The target was a bacterial protein of the phage Gp37/Gp68 family.

Target sequence: MSTKIEWTTETWNPVTGCTQLSAGCANCYAKTIALQMQKNGVRKYMNGFTVTMHEYTLNMPRLLREPSFIFVCSMSDLFHKDVPFEFIDKVMAVIRSTPRHTYQILTKRAERMAEYFATRAIPANVWLGVTVEVPSVKYRIDCLRNLPASIRFLSCEPLVEDLGELDLTNIDWVIVGGEHAINARPMKEEWVLSIKEQAEKQGALFFFKQWGSIGSDGVYRSVERNGSELQGKTYKAMTTVNRHTLFG

Starting nanobody, numbered sequentially along the chain like the target: QVQLVESGGGLVQAGASLRLSCAASGSTREFLLSVVGWYRQAPGKQRELVAAINGFSGITNYADSVKGRFTISRDRAKNMVYLQMNSLKPEDTAVYYCNFALPILGMTLKSWGQGTQVTVSS

Predicted structure:
Amino acid sequence: MSTKIEWTTETWNPVTGCTQLSAGCANCYAKTIALQMQKNGVRKYMNGFTVTMHEYTLNMPRLLREPSFIFVCSMSDLFHKDVPFEFIDKVMAVIRSTPRHTYQILTKRAERMAEYFATRAIPANVWLGVTVEVPSVKYRIDCLRNLPASIRFLSCEPLVEDLGELDLTNIDWVIVGGEHAINARPMKEEWVLSIKEQAEKQGALFFFKQWGSIGSDGVYRSVERNGSELQGKTYKAMTTVNRHTLFG
Amino acid sequence: QVQLVESGGGLVQAGASLRLSCAASGSTREFLLSVVGWYRQAPGKQRELVAAINGFSGITNYADSVKGRFTISRDRAKNMVYLQMNSLKPEDTAVYYCNFALPILGMTLKSWGQGTQVTVSS
């Protein structure tokens, strides 16, 4: 009732660039933005969408004095094959040195993530997650579920197919969203509700992020206009992500 | 959506103690995924962090000006966060706000209560 709501964004991109891996990559917004930033002469994107490590950015989280939630590698994948484990070690050292912060690390390269942590401790302030857009990548959940992270989460974004039955054992949080792209693929409400029901039955938190560029009624509009209402509930204040802070 | 209700403010003399409470609506799992903080705002000043507690790790953080005097704690079963304020000084006078921060994949939802007034007379 008397609660004010506000949204903030904190991202940290010591790696930029990626290579397309699955059907969810077909309309890659990060690639489009990286190439535009390259065209505009932005230092971090001087190599466009080629995987690049940016050691000069490693100290950034230490400069944030207040406890923050930091999304790591929002424009890339920290566990990409071209990111040496030695560089990931440097990223993790920064994370361990800033226990006031909480870091979310999302990957489509679940097997490499599991390999990295097979011989290394997961910092207590790291949340690990995997992207699950289609049924063929559900195996990523199996790579994640038994890793000793404080929080394990799924990002079903873009959700581009019915995922069917999900085993959410040891999964704490499931986030669902539609595709944001010119050629966006529609997300059906029944797919979303199936995930919601399964998360609730298996003790995972469910969050509906947005419809994306194709609304619940099948109409192409801005993400903001299509909104985030699901069965009369709104995950309010889904503001446009500030591109500057997202790419930093 | 998370709703926050602060209580426990008041007028006290310097050297006294107060205990602020913040009740948060939501599931225990939302509470574990969040950072809950106390901020304060004196007249004409910017809102500043006083203390924070991480729901999943239990790690606490304090402003330098309150270290040793203030203690943040939680009751996970009741979704309550407390700020025990000891050895209060006139410069602690402010409106104290509870803040609940929940991460949503690259974005953070921050919810703020309406605040509770703490006034410390010399």

All structures and binding effects described here were computed, and none was measured.

The mutant Gly106→Ala/Thr108→Ser/Leu109→Phe, all in CDR3, ranked far worse than the starting design and had no reliable binding pose. Gly106 had sat loosely beside the target's Thr8 to Thr11, Thr108 had formed a backbone hydrogen bond with target Thr8, and Leu109 had rested against target Ile5 and Trp7. Added bulk or lost flexibility may have disturbed the loop, but no single swap could be blamed.

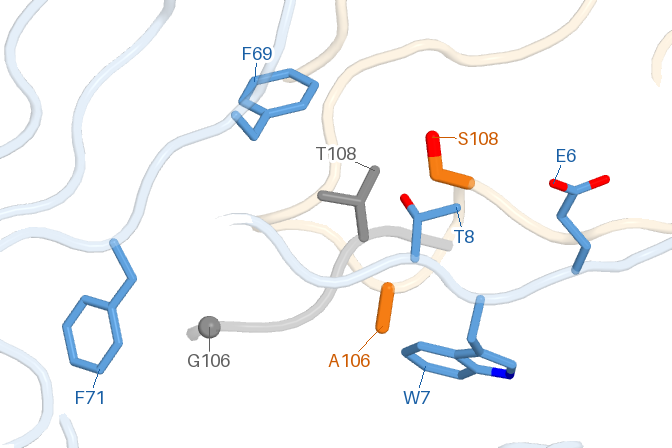
Gly106→Ala/Thr108→Ser overlaid on the earlier pose near target Trp7, Thr8 and Phe69, with old side chains gray, new ones orange and target residues blue. These views use one predicted model apiece and draw its polar contacts as dashes; the discussion ignores those that don't recur across predictions.

Ile104→Arg, in CDR3, was predicted to be highly damaging, leaving no credible complex. The isoleucine had nestled among the target's Trp7, Trp173 and Phe207. This aromatic patch probably could not accommodate a long, charged side chain that is costly to remove from water.

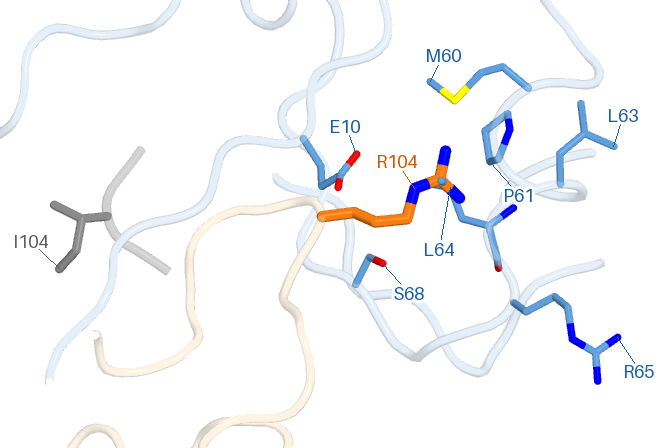
Ile104→Arg overlaid on the earlier pose, with target Leu63, Leu64 and Arg65.

Leu33→Val/Asn61→Val/Thr108→His/Lys110→Val was predicted to be neutral, and the starting design remained the incumbent. In CDR1, the shorter Val33 kept the target's Trp127 and Ile151 but no longer reached Trp173 or Leu205. In CDR2, Val61 added target Trp7 to its contact with Pro67. As the pose shifted, His108 bonded to the backbone of target Met238 instead of Thr8, and Val110 lost the lysine's hold on target Glu6. Gains and losses apparently balanced.

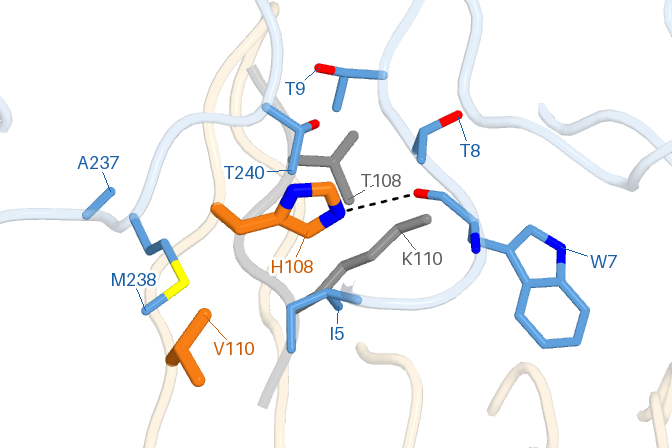
Thr108→His/Lys110→Val with target Ile5, Thr8, Thr9 and Met238.

With Arg29→Ser/Val35→Ala/Leu109→Asp, the modelled interaction got much weaker and no dependable pose emerged. Arg29 in CDR1 had made a salt bridge to the target's Asp172 and a hydrogen bond to its Gly203 backbone, both likely beyond serine's reach. Ala35 offered less surface to target Phe69, and Asp109 put a charge where leucine had met nonpolar side chains. Any of these could have contributed.

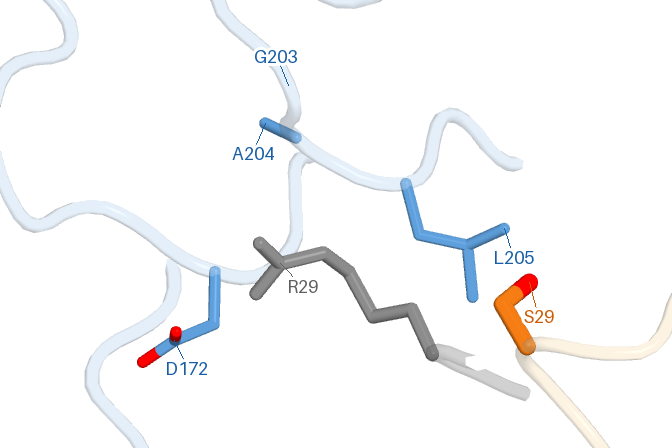
Arg29→Ser overlaid on the earlier pose near target Asp172, Gly203 and Leu205.

Leu105→Phe/Gly106→Gln/Lys110→Ala also ranked far worse, and the nanobody could not be placed with confidence. Leu105 had occupied a hydrophobic pocket formed by the target's Phe71, Leu106, Phe153 and Ile175. A rigid ring there, with glutamine replacing the adjacent glycine, may have crowded the CDR3 tip. Alanine also removed the side chain that had lain against target Glu6 and Thr8.

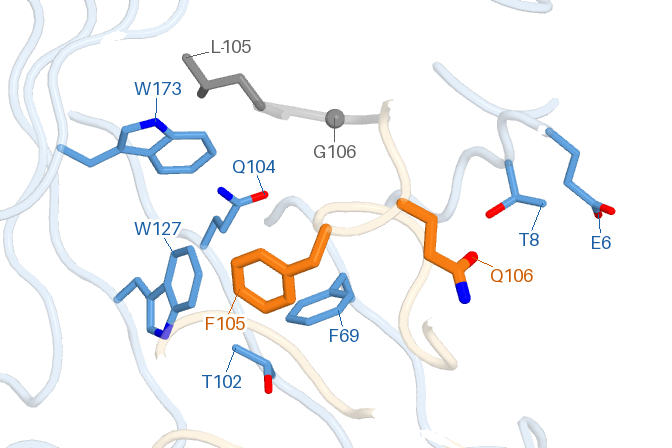
Leu105→Phe/Gly106→Gln overlaid on the earlier pose near target Phe69, Gln104 and Trp127.

Leu33→Val/Ser34→Leu/Asn54→Ser/Thr108→His was predicted to be strongly deleterious, with no trustworthy pose. Val33 and His108 had been tolerated in another combination, which cast suspicion on the other swaps without proving it. Ser34 had only grazed the target's Phe69 and perhaps had no room to grow, while shortening Asn54 in CDR2 risked its hydrogen bond to target Thr102.

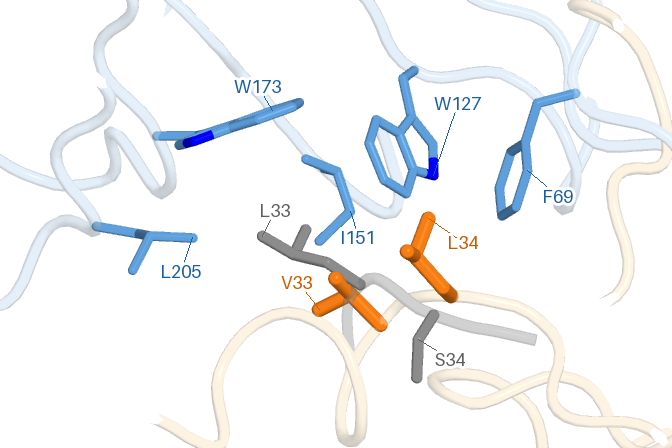
Leu33→Val/Ser34→Leu overlaid on the earlier pose near target Phe69, Trp127 and Ile151.

Phe56→Leu, in CDR2, ranked better and became the incumbent. Phenylalanine had touched the target's Ser150, whereas leucine engaged both Ser150 and Ile151. The smaller, branched side chain probably fitted this edge of the hydrophobic surface more closely. Elsewhere, the binder's Leu105 gained target Gln104, while its Ile104 lost Trp173.

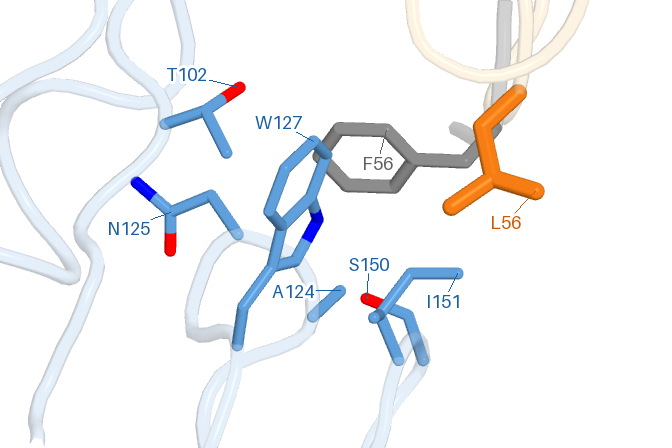
Phe56→Leu with target Trp127, Ser150 and Ile151.

Glu30→Tyr/Leu33→Ser/Leu56→Gly/Leu109→Asp ranked far below the new incumbent and yielded no convincing complex. Glu30 had hardly contacted the target, but the leucines had covered nonpolar surface: Leu33 on the target's Trp127, Ile151, Trp173 and Leu205, Leu56 on Ile151, and Leu109 on Ile5 and Trp7. Stripping that cover all at once was the likeliest cause.

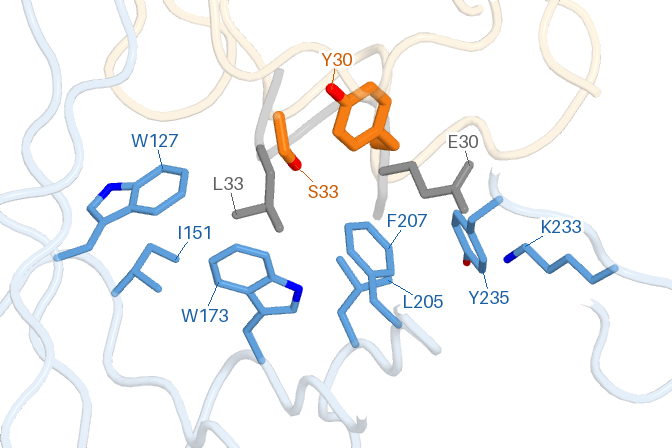
Glu30→Tyr/Leu33→Ser overlaid on the earlier pose near target Trp127, Trp173 and Tyr235.

Leu33→Met/Asn54→His/Leu109→Val was predicted to be tolerated, with no gain, and was not kept. Methionine, also flexible and hydrophobic, preserved the contacts of Leu33. His54 exchanged the hydrogen bond to the target's Thr102 for packing against Trp7 and Phe69. In a shifted pose, Val109 lay on target Phe207 and Tyr235, and the nanobody's N-terminus lost its contacts with target Thr3 and Ile5.

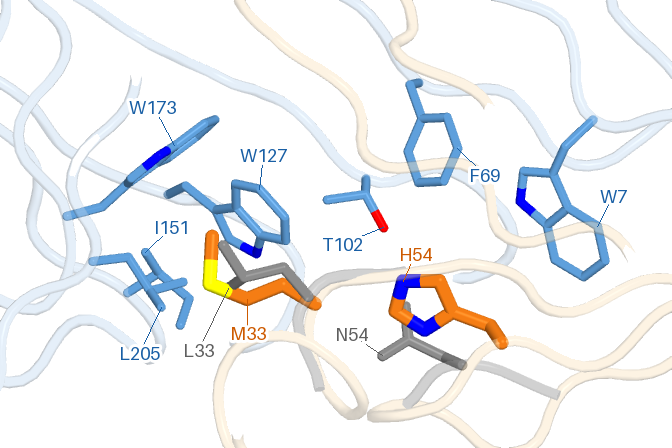
Leu33→Met/Asn54→His with target Trp7, Phe69, Thr102 and Trp127.

The modelled interaction got weaker with Leu56→Phe/Met107→Leu/Thr108→Val/Leu109→Glu, which bound in a different pose. Restoring Phe56 undid the earlier beneficial swap and lost the target's Ile151. Met107 had reached target Trp7, Thr9, Met238 and Val241, whereas leucine only brushed the surface, and Val108 lacked the backbone bond to target Thr8. Glu109 met target Phe207 and Lys236, apparently without making up the difference.

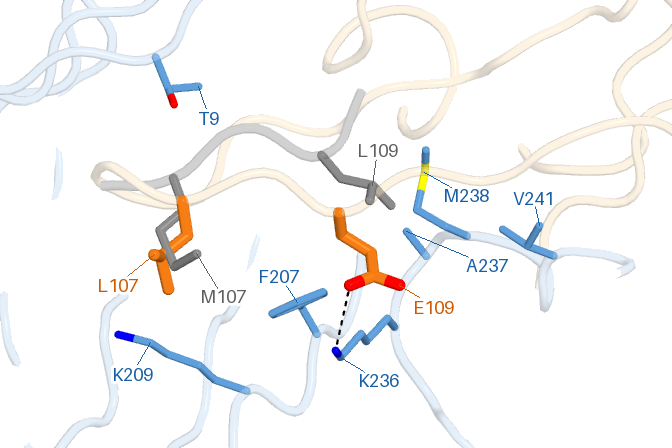
Met107→Leu/Leu109→Glu with target Thr9, Phe207, Lys236 and Met238.

Arg29→Lys/Asn54→Gln/Leu109→Tyr was predicted to be advantageous and took over as the incumbent, retaining Leu56. In the previous incumbent, Arg29 had bonded to the backbones of the target's Asp172 and Gly203; lysine kept the Gly203 bond and formed a salt bridge with Asp172. Gln54 left target Thr102 for Trp7 and Phe69. The pose shifted, and Tyr109 spread across target Phe207, Tyr235, Lys236 and Ala237. The neutral His54/Val109 mutant had moved similarly, so the salt bridge or the broad tyrosine ring may have supplied the gain, though neither was tested alone.

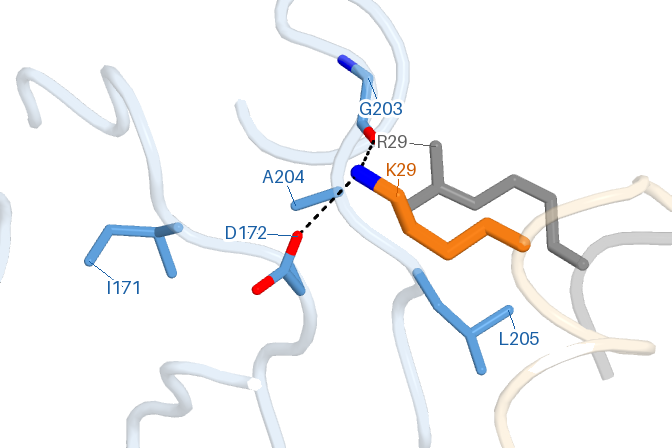
Arg29→Lys with target Asp172, Gly203 and Leu205.

Asn61→Leu/Leu102→Val/Gly106→Glu ranked far worse despite a new salt bridge from Glu106 to the target's Arg243. Leu61 lay along target Ile5 to Trp7 but could not keep the asparagine's hydrogen bond to Glu66, and the shorter Val102 lost target Phe207. The pose shifted, with the binder's Pro103 losing its backbone bond to target Gln104 and its Ile104 losing Ile175. An added charge pair seemingly could not compensate for a displaced CDR3.

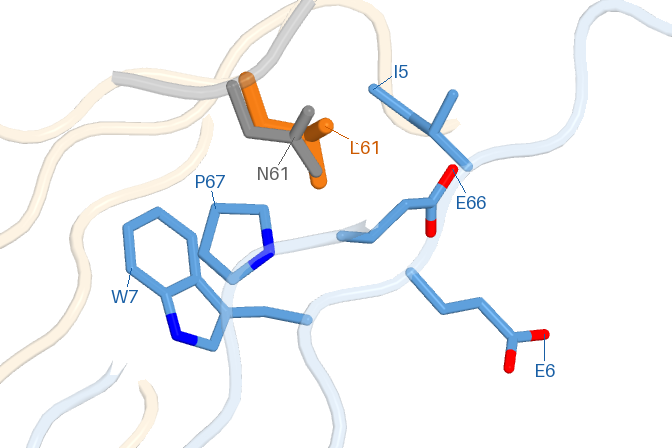
Asn61→Leu with target Ile5, Trp7, Glu66 and Pro67.

Ile59→Val/Leu102→Pro/Ile104→Leu/Thr108→Pro was predicted to be severely damaging, and no pose could be trusted. Ile59 had touched the target's Trp7, Pro67 and Arg100, while Leu102 and Ile104 had shared Trp173 and Phe207. Thr108 had bonded to target Thr9 and the Thr239 backbone. Proline restricts the chain and lacks an amide hydrogen, so the new prolines may have distorted CDR3, although the milder swaps could also have mattered.

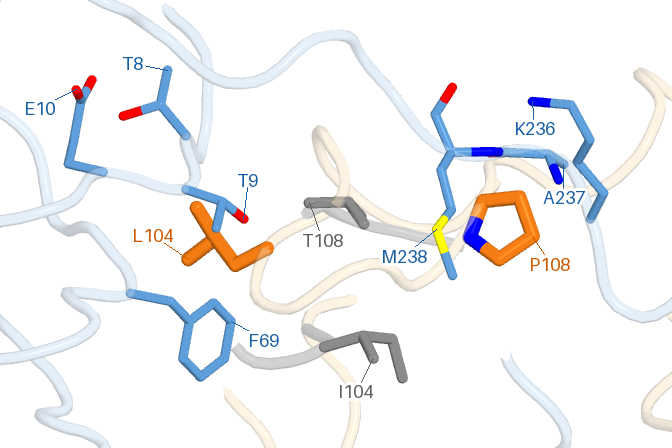
Ile104→Leu/Thr108→Pro overlaid on the earlier pose near target Thr9, Phe69 and Met238.

With Gly55→Pro/Pro103→Phe/Met107→Glu/Thr108→Ile, the modelled interaction got stronger, and this mutant became the incumbent. Phe103 kept the backbone bond to the target's Gln104 and the contact with Phe69, trading Trp127 for Trp7 and Thr8, a plausible aromatic fit. Glu107 replaced methionine's broad packing with a salt bridge to target Lys209, and Ile108 leaned on target Thr9 without threonine's hydrogen bonds. Pro55 made no lasting contact but may have stiffened CDR2, where Gln54 now bonded to target Thr102 and Leu56 reached Trp127. The credit could not be divided among the swaps.

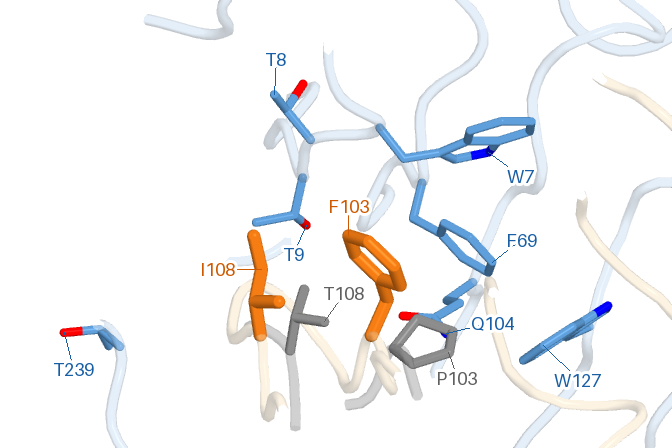
Pro103→Phe/Thr108→Ile with target Trp7, Thr9, Phe69 and Gln104.

Ala52→Val, in CDR2, was predicted to be deleterious and was not kept. Alanine had fitted against the target's Trp7, whereas valine lost that contact and merely skimmed Ile5. The binder's Gln54 also lost its bond to target Thr102, and its Ile59 left Trp7 and Arg100. The extra methyl groups probably nudged CDR2 out of position.

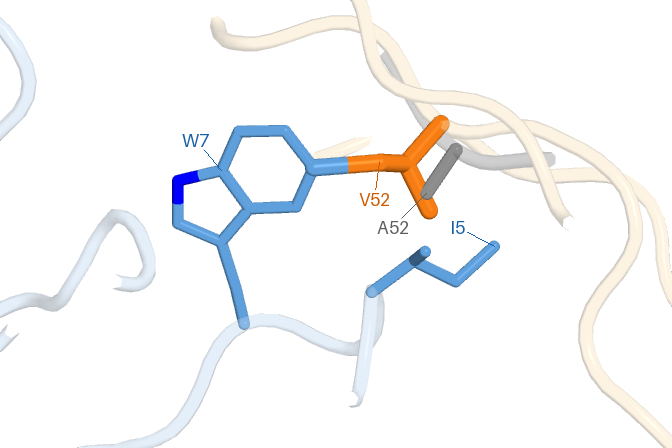
Ala52→Val with target Ile5 and Trp7.

The best design carried Arg29→Lys/Asn54→Gln/Gly55→Pro/Phe56→Leu/Pro103→Phe/Met107→Glu/Thr108→Ile/Leu109→Tyr. It ranked far better than the start, and its interface was predicted with confidence.

Final sequence: QVQLVESGGGLVQAGASLRLSCAASGSTKEFLLSVVGWYRQAPGKQRELVAAIQPLSGITNYADSVKGRFTISRDRAKNMVYLQMNSLKPEDTAVYYCNFALFILGEIYKSWGQGTQVTVSS

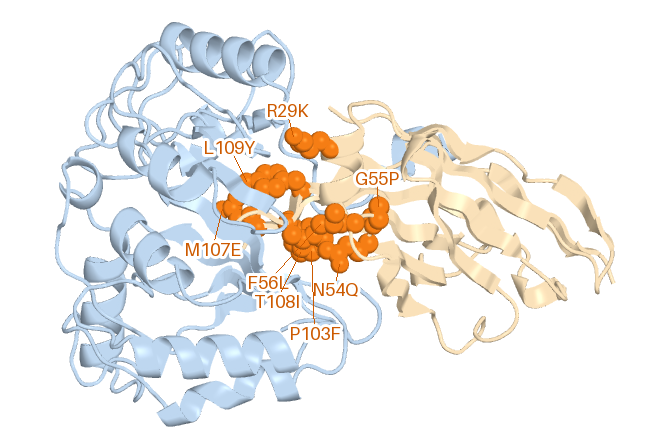
The whole final complex, with the target pale blue, the binder pale orange and side chains that differ from the start as orange spheres.

The predictions favored a binder that covered the target's hydrophobic strands with well-fitted nonpolar side chains. In CDR3, Leu102, Ile104 and Leu105 covered target Phe207, Trp173, Ile175 and the pocket around Phe71 and Phe153. Aromatic rings suited the flanks, with Phe103 against target Trp7 and Phe69, and Tyr109 against Phe207 and Lys236. Aliphatic side chains at binder positions 33 and 56 suited target Trp127 and Ile151, while position 52 was better left small beside Trp7.

Around this core, the favored design paired Lys29 with target Asp172, Glu107 with target Lys209 and Lys110 with target Glu6. Its Gln54 and Asn61 hydrogen-bonded to target Thr102 and Glu66.

Single swaps argued against arginine at binder position 104, valine at 52 and phenylalanine at 56. Combined swaps gave less certain warnings against replacing Gly106, placing an acid at 109, putting serine at 29 or 33, or introducing proline at 102 and 108.